# Fitting a helical minibinder to CheW

The site considered here on the chemotaxis protein CheW, from Erythrobacteraceae, poses a mixed chemical problem. Its loops and strands place nonpolar side chains beside polar groups and exposed backbone, so a binder must cover greasy surface while compensating for the water it strips from polar atoms. The binder is an 81-residue helical miniprotein. All structures and binding effects here are computed predictions, with no experimental measurements behind them.

Target sequence: MKRLMLLCTIAGRQAAIPAHAIRSVIEIDAIEPIPGTAPWIAGLTALRSQALTVIDCRVALGFESAGDPVGSRAAVIAEGGHLYALVVDDASDVEEIEGEIQQLRGGFGPQWANAAVGMVETPRGPAIILDIPALLGLDKPEAA

Starting binder: DLDFEEILELAEFNSDEELEKFYRKIFKKEVKKRLKSLYKQAGPDISEEEFEEAVDEVTERFTKQVMKILKRYRKRRKKNQ

Each trial makes one substitution in the current lead, the best design so far, and is judged against it.

## The proline-containing target loop

Trial 1 makes P44Y in a binder loop, where Pro44 rests against target Gly36. Predicted binding is weaker. The tyrosine finds no lasting partner, although binder Leu38 gains contact with target Thr53. Proline's compact, rigid ring may suit this loop better.

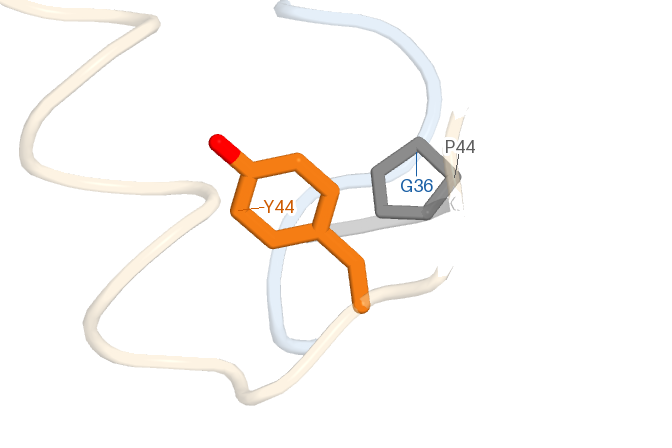
P44Y beside target Gly36, with the old side chain gray, the new one orange and target residues blue. Throughout, dashed lines are the polar contacts of just the one model drawn; the text counts only contacts that most of the models share.

Trial 2, Y39F, removes the hydroxyl from binder Tyr39, which lies against target Ile34, Pro35 and Thr37 and hydrogen-bonds to the Pro35 backbone. Predicted affinity is essentially unchanged, and the substitution is not kept. The binder adopts a different pose, with Phe39 against target Ala46, Ser49 and Gln50, so the tie does not show that the original pose can spare the hydroxyl.

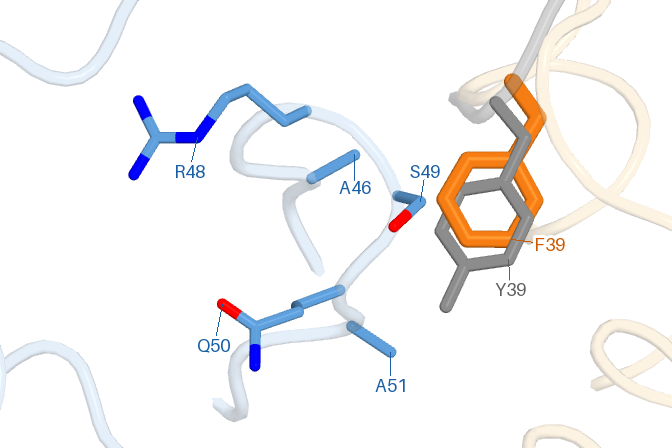
Y39F with target Ala46, Arg48, Ser49, Gln50 and Ala51, the old binder superimposed on the new pose.

## The contact faces of the second and third helices

In trial 3, E30M replaces a glutamate on the binder's second helix that hydrogen-bonds to the backbone of target Ala51. The calculation strongly disfavors it. No reliable binding arrangement emerges, perhaps because methionine cannot supply that polar link.

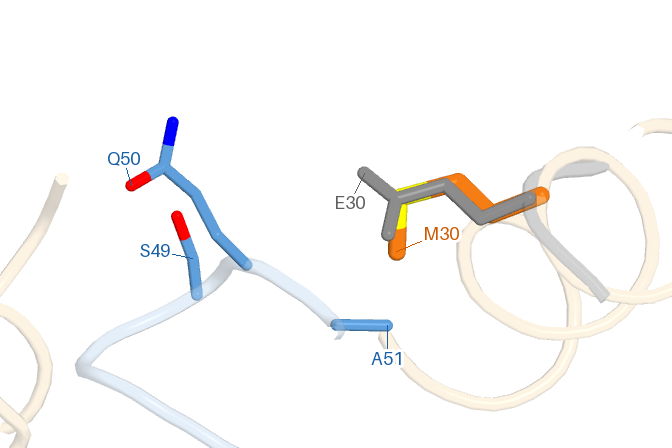
E30M with target Ser49, Gln50 and Ala51, the variant superimposed on the earlier pose.

Trial 4 tests R34Y one turn along, where binder Arg34 both touches and hydrogen-bonds to target His82 and Tyr84. Predicted binding is much weaker. The binder's placement becomes uncertain, and a broad, rigid ring may simply fit this space poorly.

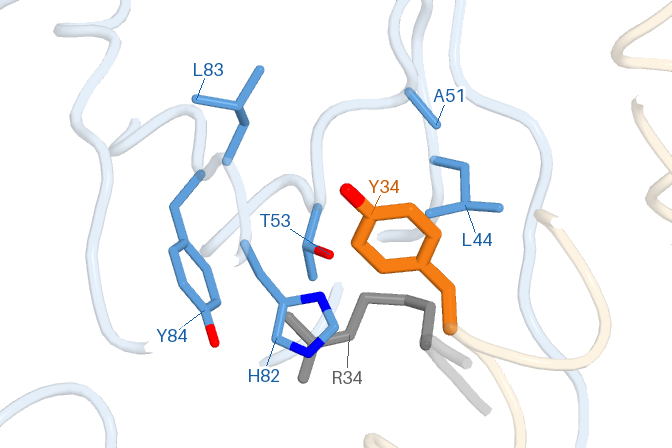
R34Y among target Leu44, Ala51, Thr53, His82 and Tyr84.

Trial 5, Q41V, changes a binder glutamine that only grazes target Leu138. Predicted affinity decreases. Valine makes no persistent contact. Binder Arg34 loses target Tyr84 and gains target Ala51, while binder Ala42 forms a backbone hydrogen bond with target Ala38. These mixed changes offer no clear explanation.

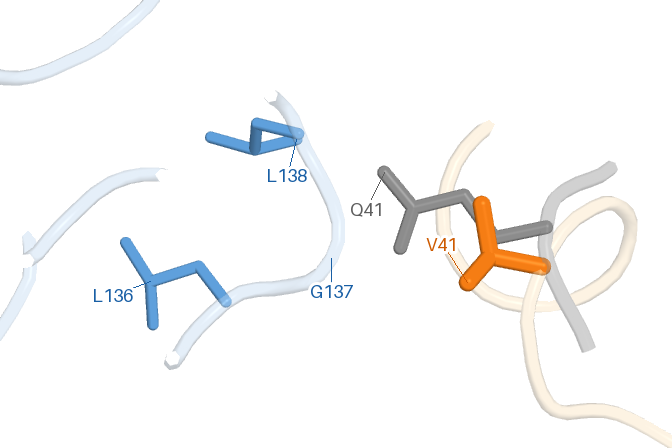
Q41V near target Leu136, Gly137 and Leu138.

Trial 6 makes Y39N, replacing the binder ring that covers target Ile34, Pro35 and Thr37 with a short amide. This is predicted to be severely damaging. The complex cannot be modelled with confidence. Since phenylalanine is tolerated, albeit in another pose, a large ring probably matters more here than hydrogen-bonding ability alone.

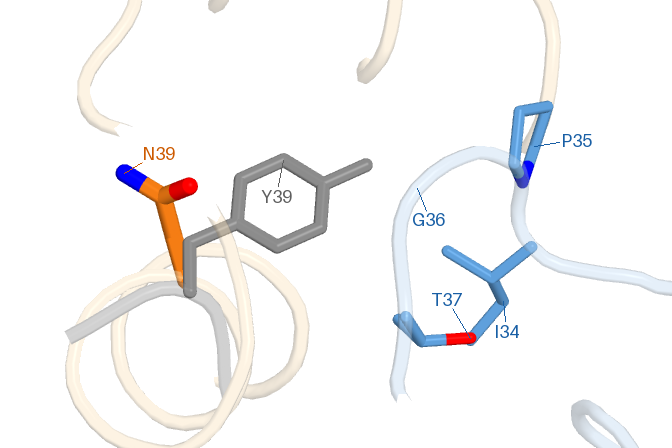
Y39N beside target Ile34, Pro35, Gly36 and Thr37.

Trial 7, F62Y, adds a hydroxyl to Phe62 on the binder's third helix, which nestles among target Glu32, Leu44, Thr45, Ala46 and Ala51. Predicted affinity decreases sharply. No dependable pose is found. The enclosed ring may leave the hydroxyl neither room nor a polar partner.

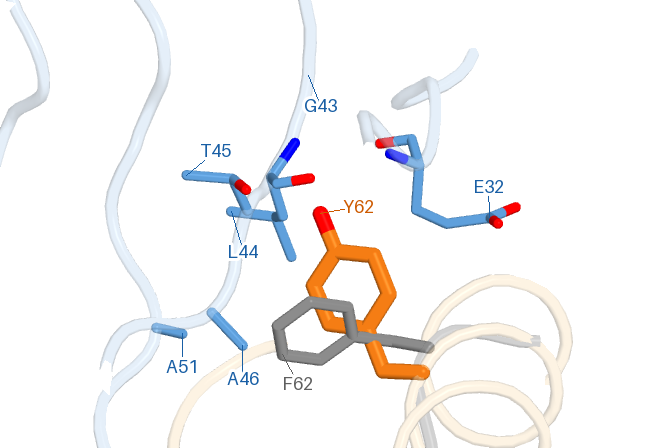
F62Y with target Glu32, Leu44, Thr45, Ala46 and Ala51, the variant superimposed on the earlier pose.

Trial 8, E30F, puts an aromatic ring in place of the binder glutamate bonded to target Ala51. The variant is far inferior by the score. As with methionine, its position on CheW is unresolved, suggesting that nonpolar bulk cannot replace the backbone hydrogen bond.

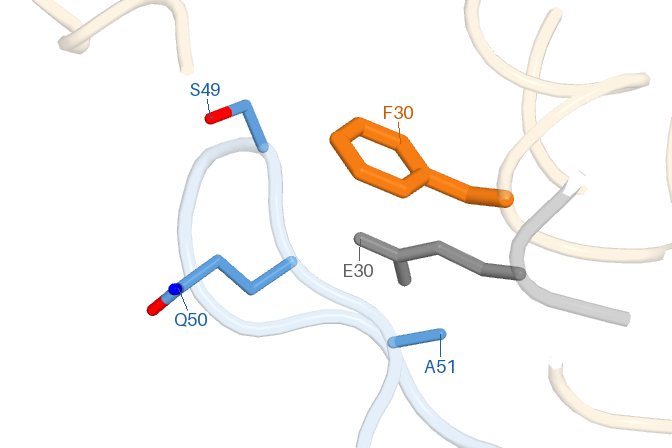
E30F near target Ser49, Gln50 and Ala51.

Trial 9 makes E30Y, exchanging the same link to target Ala51 for a ring bearing a hydroxyl. Predicted binding is weaker. The binder shifts to another pose, with Tyr30 against target Ile34 and Pro35. Tyrosine can form hydrogen bonds, but its shape apparently does not suit the original site.

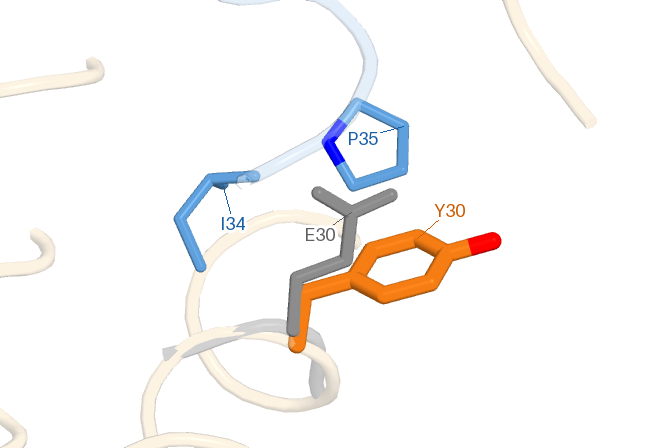
E30Y with target Ile34 and Pro35, the old binder superimposed on the new pose.

Trial 10, R34I, swaps the binder arginine that engages target His82 and Tyr84 for a branched hydrocarbon. The calculation favors it, and this variant becomes the current lead. Binder Ile34 gives up those hydrogen bonds and settles against target Leu44. A compact nonpolar side chain plausibly avoids both the cost of partly burying a charge and the bulk of tyrosine.

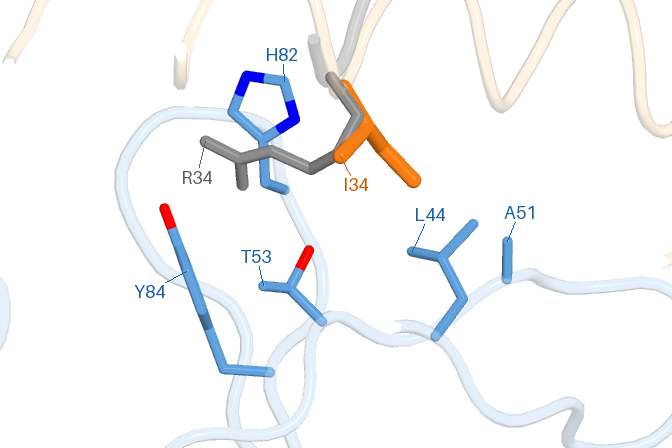
R34I among target Leu44, Ala51, Thr53, His82 and Tyr84.

With R34I carried forward, trial 11 tests Q65A. In the current lead, binder Gln65 touches target Ala30 and hydrogen-bonds to the backbone of target Ile31. The substitution is predicted to be tolerated, without gain, and is not adopted. Alanine only brushes target Glu32, but binder Arg61 gains a hydrogen bond to the backbone of target Pro33, which may compensate.

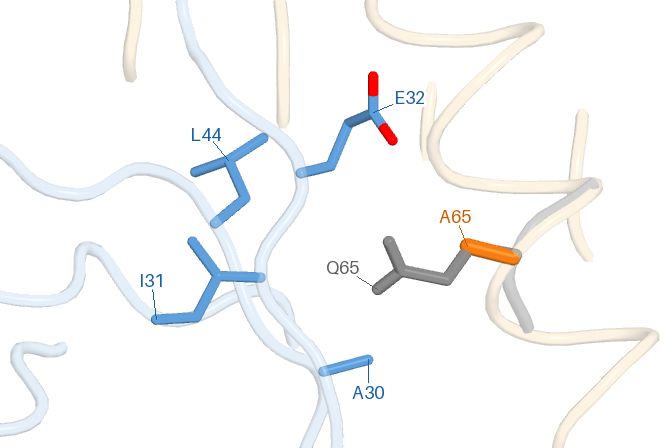
Q65A with target Ala30, Ile31, Glu32 and Leu44.

## Around target Ile34, Ile41 and Ser49

Trial 12, L38F, enlarges binder Leu38, which sits against target Thr37, Ile41 and Thr53. Predicted affinity decreases. Phenylalanine touches the same residues, so the contacts alone do not explain the loss. Leucine's branched shape may match the surface better.

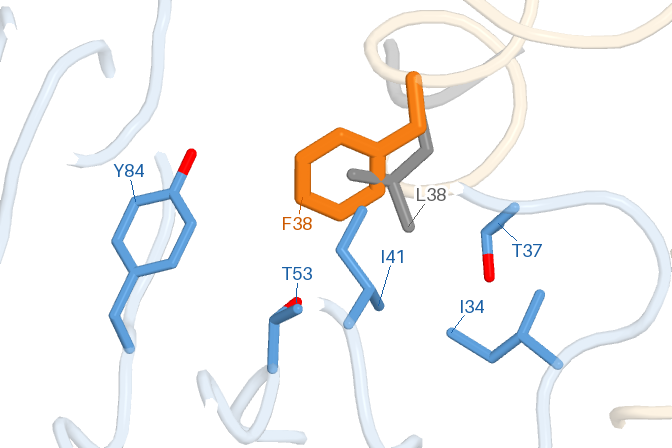
L38F among target Ile34, Thr37, Ile41, Thr53 and Tyr84.

Trial 13 makes L35Y at a binder leucine that leans on target Ile34. Predicted binding is far weaker. Tyr35 touches target Ile34, Pro35 and Thr37 and hydrogen-bonds to the Pro35 backbone, while binder Tyr39 loses its own bond there. Binder Tyr23 gains target Ser49, but binder Ile7 and Lys33 lose target Arg48 and Gly81, respectively. The new ring seems to compete with Tyr39 and unsettle the wider interface.

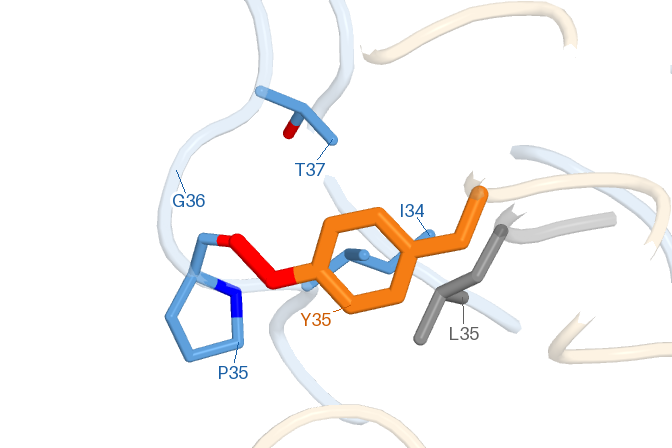
L35Y beside target Ile34, Pro35, Gly36 and Thr37.

Trial 14, F27L, shrinks a binder side chain lying against target Ser49. The calculation shows no real preference, so Phe27 stays. Leucine only skims Ser49. New contacts with target Pro35, Tyr84 and Leu138 may offset losses at target Leu44, Arg48 and Gly81.

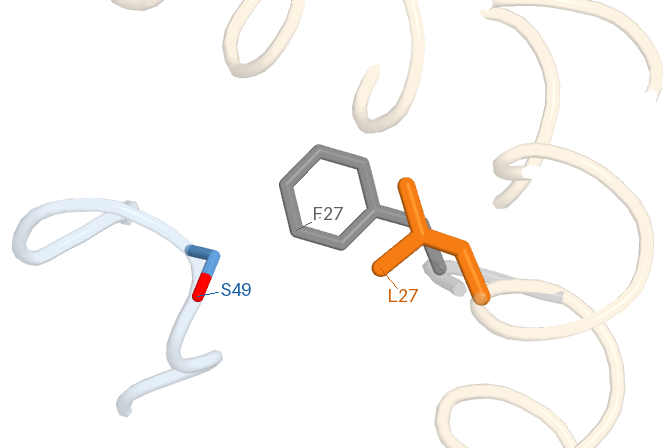
F27L next to target Ser49.

In trial 15, L38M puts an unbranched chain where binder Leu38 meets target Thr37, Ile41 and Thr53. The variant is inferior by the score. Methionine keeps target Ile41 and reaches target Ile34 but loses both threonines, and binder Tyr39 also slips off Thr37. Together with L38F, this suggests that the position needs the right shape as well as hydrophobicity.

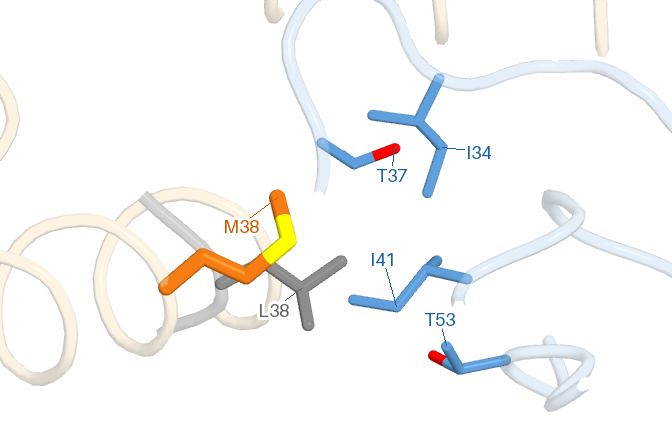
L38M among target Ile34, Thr37, Ile41 and Thr53.

## Exposed backbone and the interface rim

Trial 16, E30Q, turns a carboxylate into an amide. In the current lead, binder Glu30 makes only glancing contact with target Ala51. Predicted affinity increases, and E30Q joins R34I in the current lead. Gln30 rests on target Ala51 and hydrogen-bonds to the backbones of Ser49 and Ala51, while binder Ile26 gains contact with Ser49. Glutamine keeps glutamate's reach but can donate as well as accept hydrogen bonds, a likely advantage that methionine and the aromatic rings cannot reproduce.

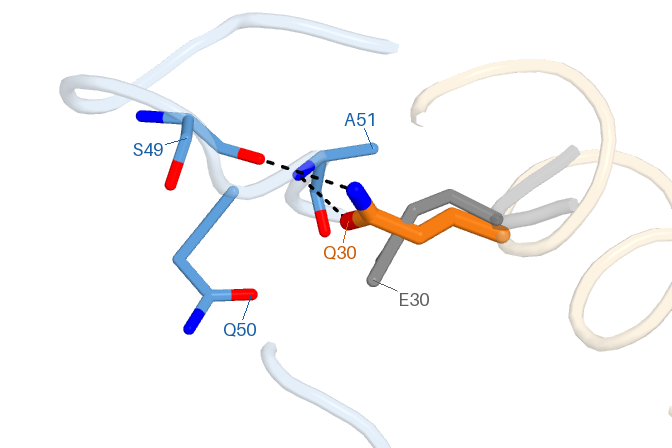
E30Q with target Ser49, Gln50 and Ala51.

Trial 17, I69V, shortens a side chain on the binder's third helix that scarcely reaches target Asp29 and Ala30. Predicted binding is about the same, and Ile69 is retained. Valine contacts Asp29 and binder Gln65 gains packing against target Ile31, but these peripheral adjustments appear to matter little.

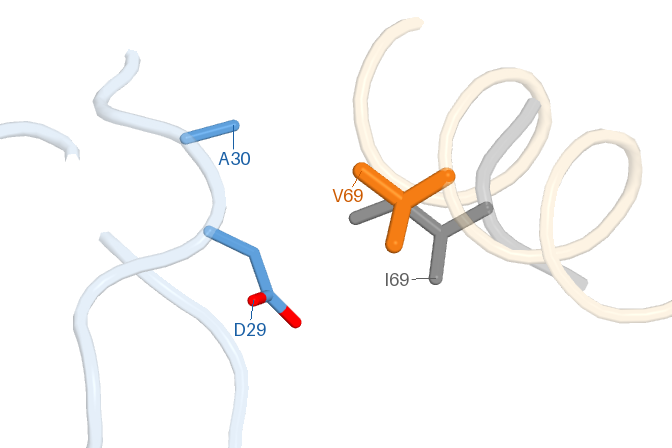
I69V near target Asp29 and Ala30.

## The interface as a whole

The best design carries R34I and E30Q. The calculation strongly favors it over the starting binder, and its interface is modelled with confidence.

Final binder: DLDFEEILELAEFNSDEELEKFYRKIFKKQVKKILKSLYKQAGPDISEEEFEEAVDEVTERFTKQVMKILKRYRKRRKKNQ

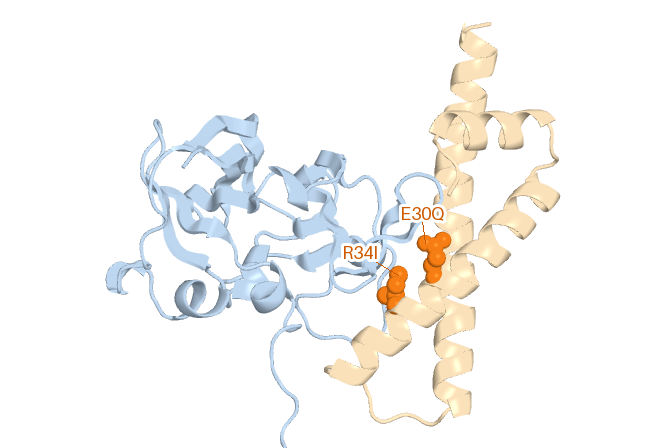
The final complex, with CheW pale blue, the binder pale orange and side chains that differ from the start as orange spheres.

Against this site, the predictions favor closely fitted nonpolar side chains alongside hydrogen bonds to the target's backbone. On the binder's second helix, that means an amide at position 30 for target Ser49 and Ala51, and a compact, branched hydrocarbon at 34 for target Leu44. Leucine is preferred at 35, against target Ile34, and at 38, against target Thr37 and Ile41. Binder position 39 calls for an aromatic ring, with tyrosine preserving the pose and the bond to target Pro35.

On the third helix, the predictions favor phenylalanine at 62, near target Leu44 and Ala46. Binder Arg61 keeps a salt bridge to target Glu32, though no trial tests its value. Proline is preferred to tyrosine at binder position 44 and glutamine to valine at 41, whereas positions 27, 65 and 69 accept the smaller residues tried.

The predictions argue against methionine or aromatic rings at binder position 30, tyrosine at 34, 35 or 62, phenylalanine or methionine at 38, and a short polar side chain at 39. They also caution against extra contacts won at the expense of a neighboring residue's hydrogen bond.